The target, a DUF695 domain-containing protein: MGLLDAIFGRTKQVQPNLDALFALPTAALTLEATAQLPPTGVGAVCFRQVEGGPFARLKAEVTTLLGGAEPEEVHDDYGYTWLVVKRQPSQMSELCTDLHAVNSTLEEAGFGPSLLCTTIGLRADDGRRCALVYLYKRGTFYPFAPVDVQRQDRDNALELQVRALVGGDLPIEPDVSRWFPVWGAPGV

The starting design, a 67-residue minibinder: QLKVDFKNPEEVKQLFLDNKDGFKSYAANGTPEEAESLASKLGITPNEVYFVLGFKVFIFDDEDLEQ

The two are predicted to dock like this:
């Protein structure tokens, strides 16, 4: 890392702070109260493909940590893999504890370089959808509000509104070009 | 047909770097039609275009992206 990177706020500190996930229950309460966007109770951890027996043992370890509730493994059409965790919408602290455990287990097993993001889903009665996406490598969050996955249509206005509402609760990714549209995100 | 091993991160990075303007213009608000157009130019699928864009966000260092 160069001195100019430190001065201009560029960071080569790709040092994920998984404890940041514990800010999500508060952010979800804010969105429910202020934007009528309650959580769905669905979260997921995204990683690039991992194959073989070591992964099967890892998934078994995660299942044990989650009290025997095996996370659903989903392979999206784009080549990414998701471990999906579900709780009741009223149990966001428990959900984020589960998501933290999934990330930590993968990290401790040496799959940290394969970790991509962690999401929680929110959905309004009026049909608005949003995910809060944790960028593992950057330690930041961004909102993603799909309208139509097949048309790849997203609601940028809702995303900017969500940023404004939860920016005091979460470290928001300042570079909007990194607000990757996670069209395959489960639960959104 | 472009021959890229999408399981090899360095080949994915090189595909992005060789076609940076196309990928950057798509990344923020690209449409399926723009993805199809870029995919056709490169000889890959639209899903592979999406995969490369995820790699940009999740794998590449800031220096790789040319600040």
């Amino acid at each position: 890392m160069g001195l100019l990177d430190a001065i201009f706020g560029r960071t080569k500190q790709v040092q994920p702070n998984l404890d940041a996930l514990f800010a999500l229950p508060t952010a979800a309460l804010t969105l429910e109260a202020t934007a009528q966007l309650p959580p769905t109770g669905v979260g997921a951890v995204c990683f690039r493909q991992v194959e073989g027996g070591p992964f099967a043992r890892l998934k078994a370890e995660v299942t044990t940590l989650l009290g025997g509730a095996e996370p659903e493994e989903v392979h999206d059409d784009y080549g990414y893999t998701w471990l999906v965790v579900k709780r009741q919408p009223s149990q966001m602290s428990e959900l984020c504890t589960d998501l933290h455990a999934v990330n930590s287990t993968l990290e401790e097993a040496g799959f940290g370089p394969s970790l991509l993001c962690t999401t929680i889903g929110l959905r309004a009665d009026d049909g608005r959808r949003c995910a809060l996406v944790y960028l593992y490598k950057r330690g930041t969050f961004y909102p993603f509000a799909p309208v139509d996955v097949q048309r790849q249509d997203r609601d940028n206005a809702l995303e900017l509104q969500v940023r404004a509402l939860v920016g005091g609760d979460l470290p928001i990714e300042p570079d909007v070009s990194r607000w990757f549209p996670v069209w395959g995100a489960p639960g959104v | 047909q472009l021959k890229v091993d999408f399981k090899n991160p360095e080949e994915v990075k090189q595909l992005f770097l060789d076609n940076k303007d196309g990928f950057k213009s798509y990344a923020a608000n690209g449409t399926p039609e723009e993805a199809e157009s870029l995919a056709s130019k490169l000889g890959i699928t639209p899903n592979e275009v999406y995969f490369v864009l995820g790699f940009k966000v999740f794998i590449f260092d800031d220096e790789d992206l040319e600040q």

The site on the target had a hydrophobic middle, including Y80, L116, L135, F180 and W183, bordered by charged residues such as R48, E51, K137 and R178. The starting binder laid its fourth helix across it, making contact through Y50, F51, L53, F55, V57, F58 and I59. Every binding verdict here comes from a computed assessment of a predicted structure, and nothing was measured.

## Mutant 1: P32T and D61E

With P32T and D61E tried together, binding held steady, per the model. In the binder's third helix, P32 had rested against target Q152, whereas threonine hydrogen-bonded to the backbone of target R151. Binder loop residue D61 had formed a salt bridge with target K137, which the longer glutamate only grazed. The effects may have cancelled, or both may have been small. Neither swap was kept.

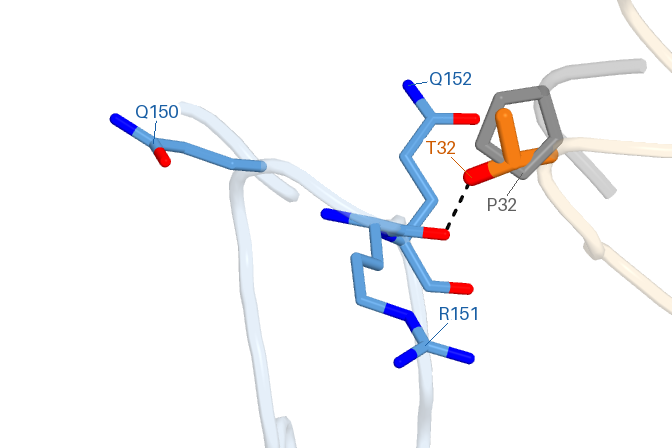
P32T near target Q150, R151 and Q152, with the old side chain in gray, the new one in orange and target residues in blue. Dashes in these pictures mark polar contacts in a single prediction; some don't hold up in repeat predictions, and the text doesn't count them.

## Mutant 2: E63D

Were E63D adopted, the prediction said, the target would be held about equally tightly. This position in the binder's fifth helix made no lasting contact with either side chain, so shortening it while keeping the charge presumably disturbed little. The starting design remained the running best.

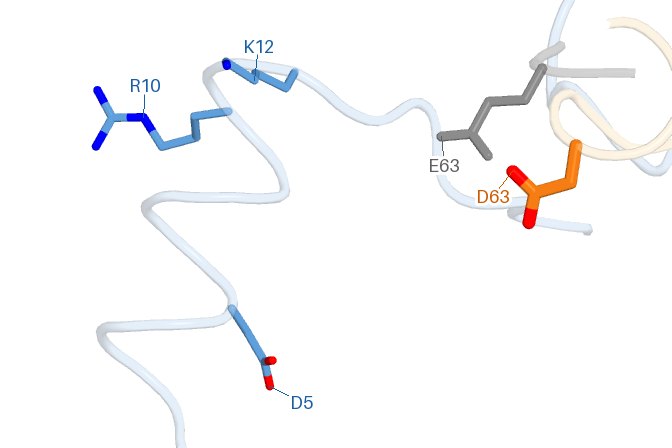
E63D, shown with target D5, R10 and K12.

## Mutant 3: G54M

The outcome of G54M was a predicted gain in binding. Glycine, in the middle of the binder's fourth helix, had scarcely reached target Y80 and F180. Methionine packed against both and against target L116. Nearby, binder F58 picked up target V182, while binder Y50 lost its packing on Y80. The flexible, nonpolar side chain probably filled empty space, and methionine also suits a helix better than glycine does. This became the running best.

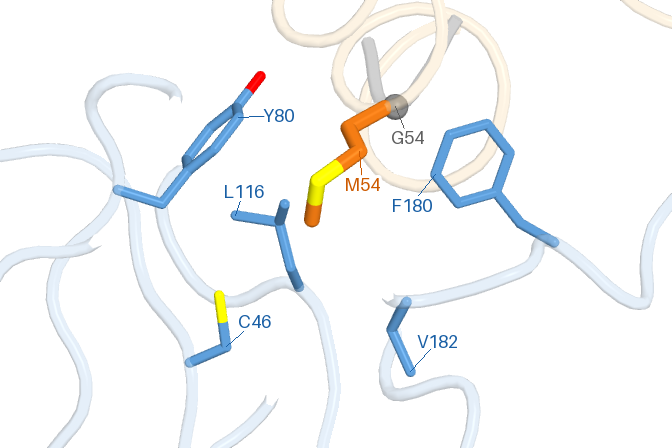
G54M among target C46, Y80, L116, F180 and V182.

## Mutant 4: K7R and I59L

In summary, K7R with I59L was a large predicted setback. In the running best, binder loop residue K7 only brushed the target, while I59 packed against target R48 and L116 and made a backbone hydrogen bond to K137. The mutant could not be placed reliably on the target, leaving no new contacts to compare. The closer involvement of I59 made it the likelier cause, but neither swap was tested alone. Both were dropped.

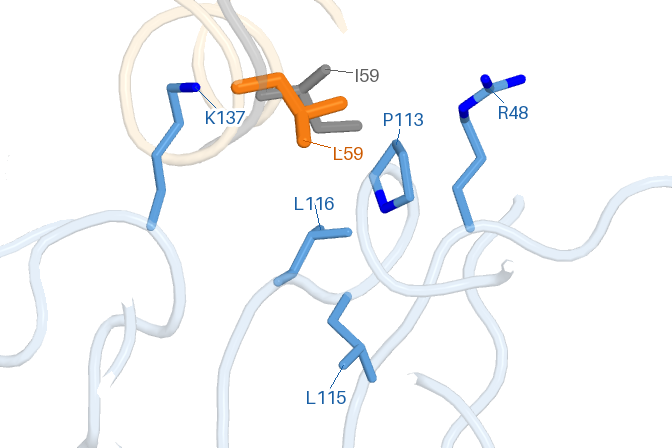
I59L beside target R48, P113, L115, L116 and K137.

## Mutant 5: Y50D

Y50D was tried next, and modelled binding fell sharply. Binder Y50 had lain against target Y78, F180 and W183 and hydrogen-bonded to the backbone of P181 and W183. No dependable complex emerged with aspartate, which was probably too short to reach those partners and costly to bury among aromatic rings. Y50 stayed.

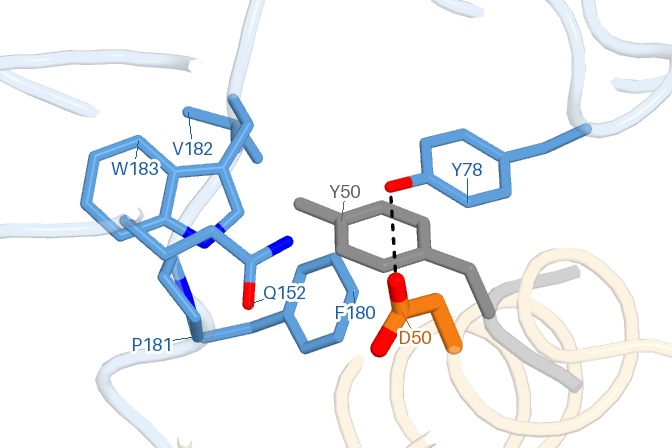
Y50D, shown with target Y78, F180, P181 and W183.

## Mutant 6: F51Y

With F51Y adopted, the target was expected to be held more tightly. Both rings packed against target G79 and Y80, and the backbone hydrogen bond to Y80 persisted, so the contacts did not explain the benefit of the added hydroxyl. F51Y joined G54M in the running best.

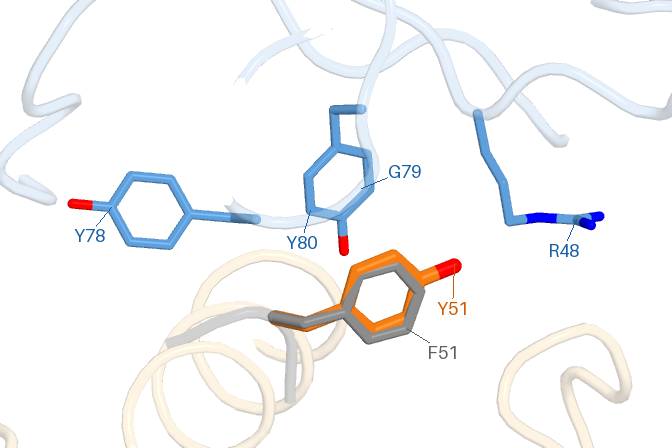
F51Y next to target R48, Y78, G79 and Y80.

## Mutant 7: Y50R

The result of Y50R was a loss of predicted binding. Arginine still lay against target Y78, F180 and W183 and bonded to the P181 backbone, but the hydrogen bond to W183 disappeared, as did the contact between binder F58 and target Y142. Its long chain and flat charged tip seemed to imitate tyrosine only in part. The swap was not kept.

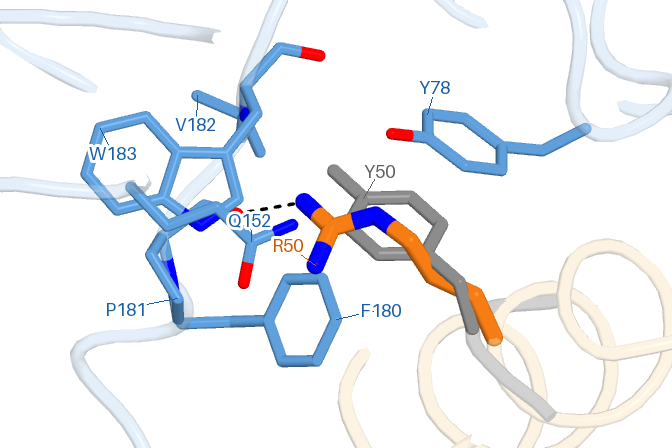
Y50R among target Y78, F180, P181 and W183.

## Mutant 8: L53A

The verdict on L53A was a computed improvement. Alanine still touched target F180, as leucine had, while binder M54 gained a contact with target V182 and binder I59 one with target S114. A smaller side chain may have let the helix settle more snugly. L53A was carried into the running best.

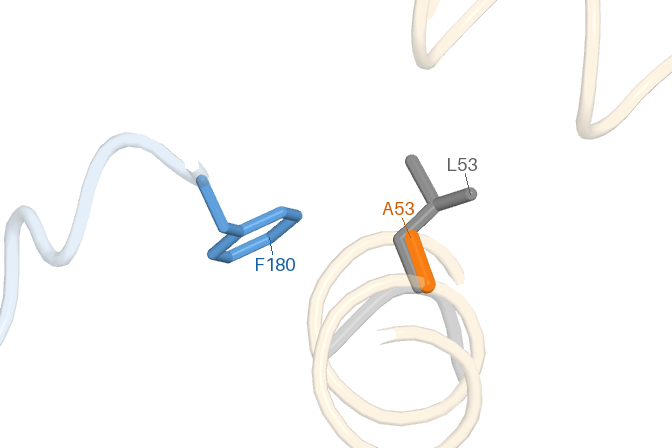
L53A beside target F180.

## Mutant 9: I59E

When I59E was tried, binding dropped steeply in the model. Glutamate kept the packing on target L116 and the backbone hydrogen bond to K137, lost S114, and formed a salt bridge with R48. Elsewhere, binder P9 left target R48, binder N47 lost its hydrogen bond to target D77, and binder Y51 shifted from target G79 to Y78. The salt bridge apparently could not pay for those changes and for a charge beside hydrophobic L116. I59 stayed.

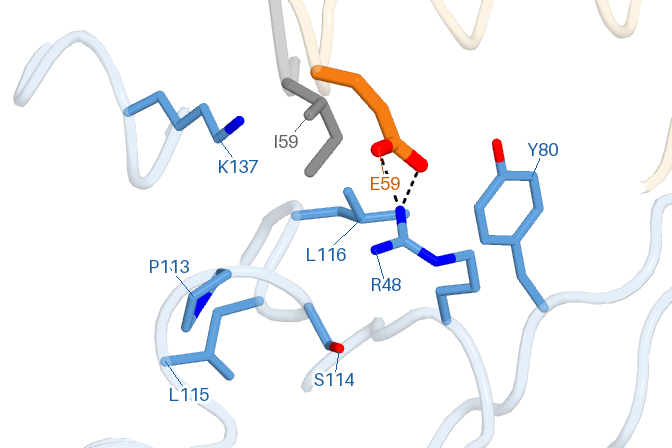
I59E, shown with target R48, S114, L116 and K137.

## Mutant 10: P9A

Had P9A been adopted, the predicted hold on the target would have been much the same. Proline, in the binder's first helix, had packed against target R48, which alanine hardly reached, and binder D61 lost a contact with target Q13. These peripheral contacts seemed to matter little, and the running best was unchanged.

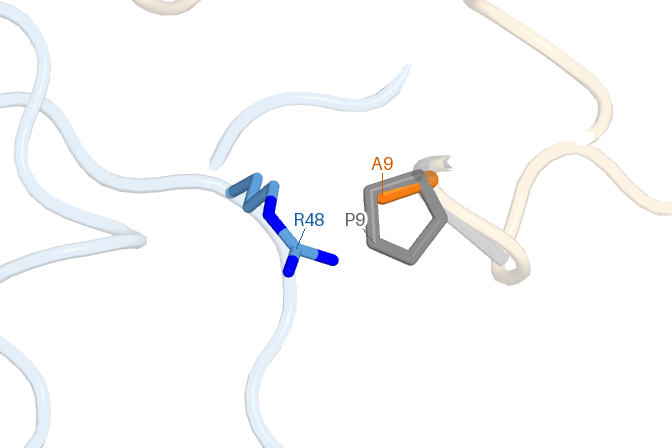
P9A near target R48.

## Mutant 11: A53V and F55I

The outcome of A53V with F55I was a large loss of computed binding. Valine kept alanine's contact with target F180. Binder F55 had packed against target R48 and made a backbone hydrogen bond to Y80, whereas isoleucine merely skimmed Y80. Binder N47 and Y51 also lost their hydrogen bonds to target D77 and Y80, and Y51 came off G79. Losing a ring beside arginine could have been responsible, as could adding two beta-branched residues to a helix. Neither swap was kept.

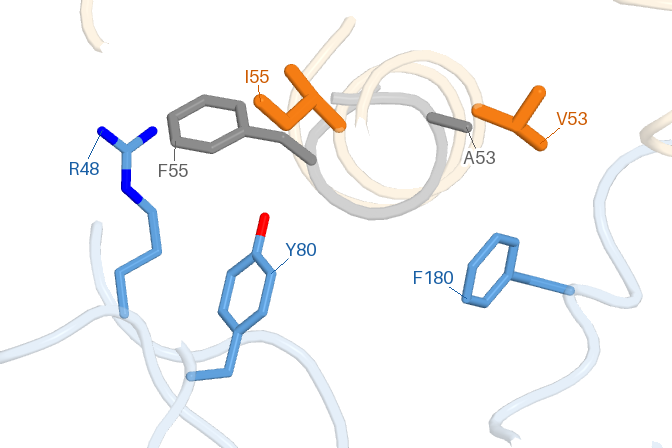
F55I and A53V with target R48, Y80 and F180.

## Mutant 12: P32D and Y51F

In short, P32D with Y51F was a major setback in the prediction. Binder P32 had rested on target Q152, and binder Y51 on target G79 and Y80, but the mutant gave no trustworthy binding arrangement. Y51F undid an earlier gain, yet previous designs had docked with F51, so the aspartate may well have contributed. Both swaps were discarded.

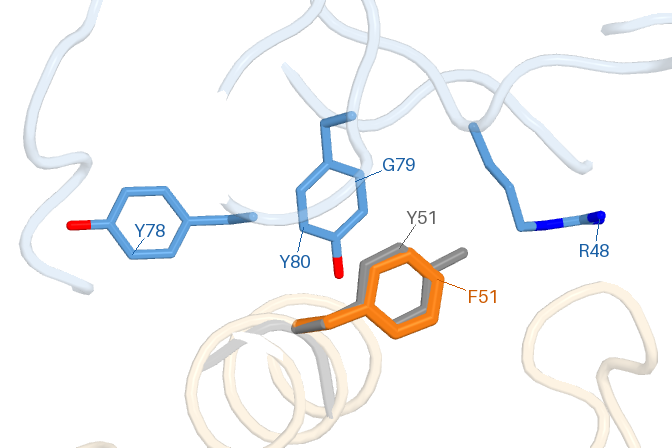
Y51F beside target R48, Y78, G79 and Y80.

## Mutant 13: F58D and I59Y

F58D and I59Y were tried together, and modelled binding plunged. Binder F58 had occupied a pocket formed by target L116, C117, V133, L135, Y142, F180 and V182, with binder I59 alongside on S114 and L116. The mutant's position on the target was uncertain. Burying a carboxylate in that pocket was a plausible cause, though the bulkier tyrosine could also have interfered. The running best stood.

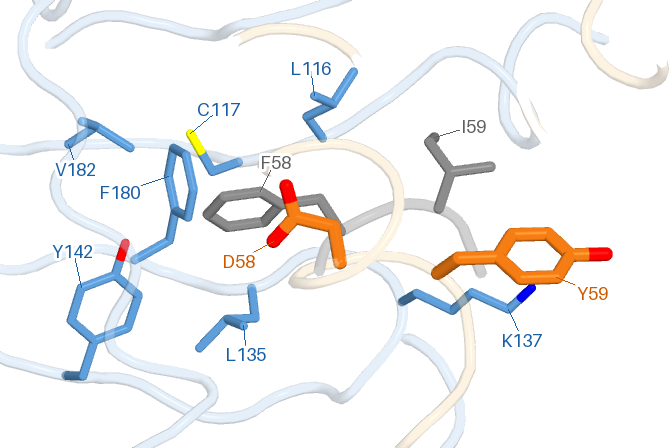
F58D and I59Y, laid onto the earlier design's pose, with target L116, C117, L135, K137, Y142, F180 and V182.

## Mutant 14: K56Y and F58M

With K56Y and F58M in place, the target was predicted to be held more tightly. Binder position 56 had no stable target contact before or after. M58 kept target L116, C117, L135 and Y142 but gave up V133, F180 and V182. Elsewhere, binder A27 gained target F180, binder Y51 gained target R48, and binder Y50 traded its hydrogen bond to the target's P181 backbone for one to G184. Binder I59 and D61 lost target S114 and Q13, respectively.

Methionine's flexibility may have allowed a better overall fit, or Y56 may have helped within the binder; the pair could not be separated. Both entered the running best.

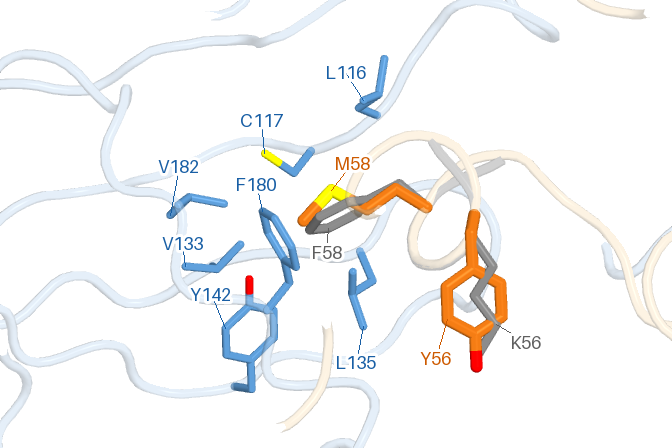
F58M and K56Y, shown with target L116, C117, V133, L135, Y142, F180 and V182.

## Mutant 15: M54G

The result of M54G was a heavy loss of predicted binding. Methionine had contacted target Y80, L116, F180 and V182, while glycine made only glancing contact with Y80 and F180. Binder Y50 regained target Y80, but binder M58 lost target Y142. This mirrored mutant 3 and supported the idea that the space needed filling. M54 stayed.

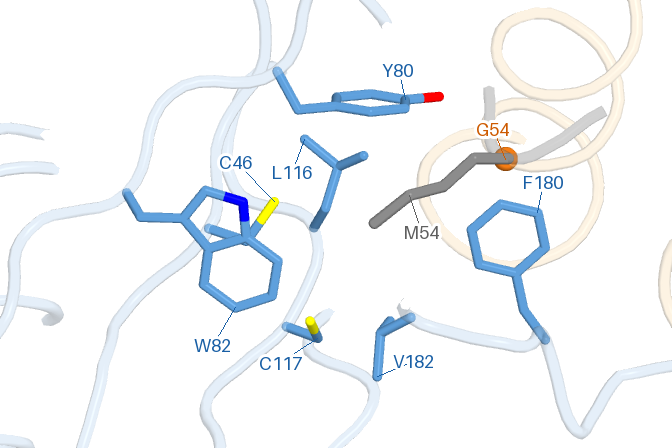
M54G among target Y80, W82, L116, F180 and V182.

## Mutant 16: Y50Q

The verdict on Y50Q was a large computed setback. Glutamine kept target Y78 and F180 but lost the packing on W183, and it hydrogen-bonded to the backbone of P181 in place of W183 and G184. Binder Y51 also lost target R48, and new contacts from binder Y26, P32 and V57 did not compensate. Together with the aspartate and arginine results, this suggested that reaching target W183 mattered. Y50 was retained.

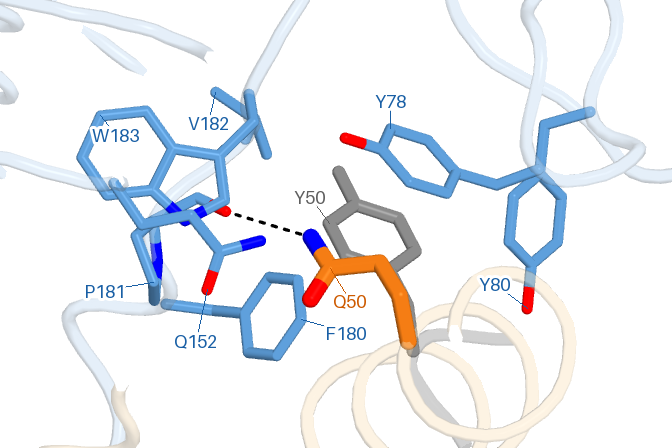
Y50Q with target Y78, Y80, F180, P181 and W183.

## The overall best

Mutant 14 was the best design, carrying F51Y, L53A, G54M, K56Y and F58M. It was predicted to bind far better than the start, with a confidently modelled interface.

Its sequence: QLKVDFKNPEEVKQLFLDNKDGFKSYAANGTPEEAESLASKLGITPNEVYYVAMFYVMIFDDEDLEQ

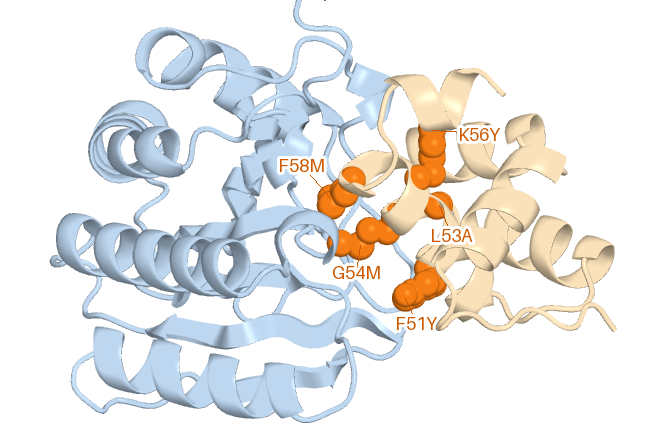
The whole final complex, with the target in pale blue, the binder in pale orange and side chains that differ from the start as orange spheres.

## What this target wants

The predictions favored a helix presenting an uncharged, largely hydrophobic face to the patch around target Y80, L116 and F180. On the binder, that meant tyrosine at 50 to pack among the target's aromatic rings and bond to its backbone, and methionine at 54 to fill the middle of the site. They also preferred tyrosine over phenylalanine at 51 and a small residue at 53. The best design kept F55 against target R48, I59 against target L116, and a nonpolar side chain at 58 in the pocket, where methionine was tested only together with Y56.

The predictions disfavored glycine at binder position 54, aspartate, arginine or glutamine at 50, and glutamate at 59, even with a salt bridge on offer. Paired swaps that included F55I, F58D, I59L or P32D also fared badly, though the blame could not be assigned to one residue. At the edges, P9A, E63D and P32T with D61E made little predicted difference, so the fit of the fourth helix appeared to matter most.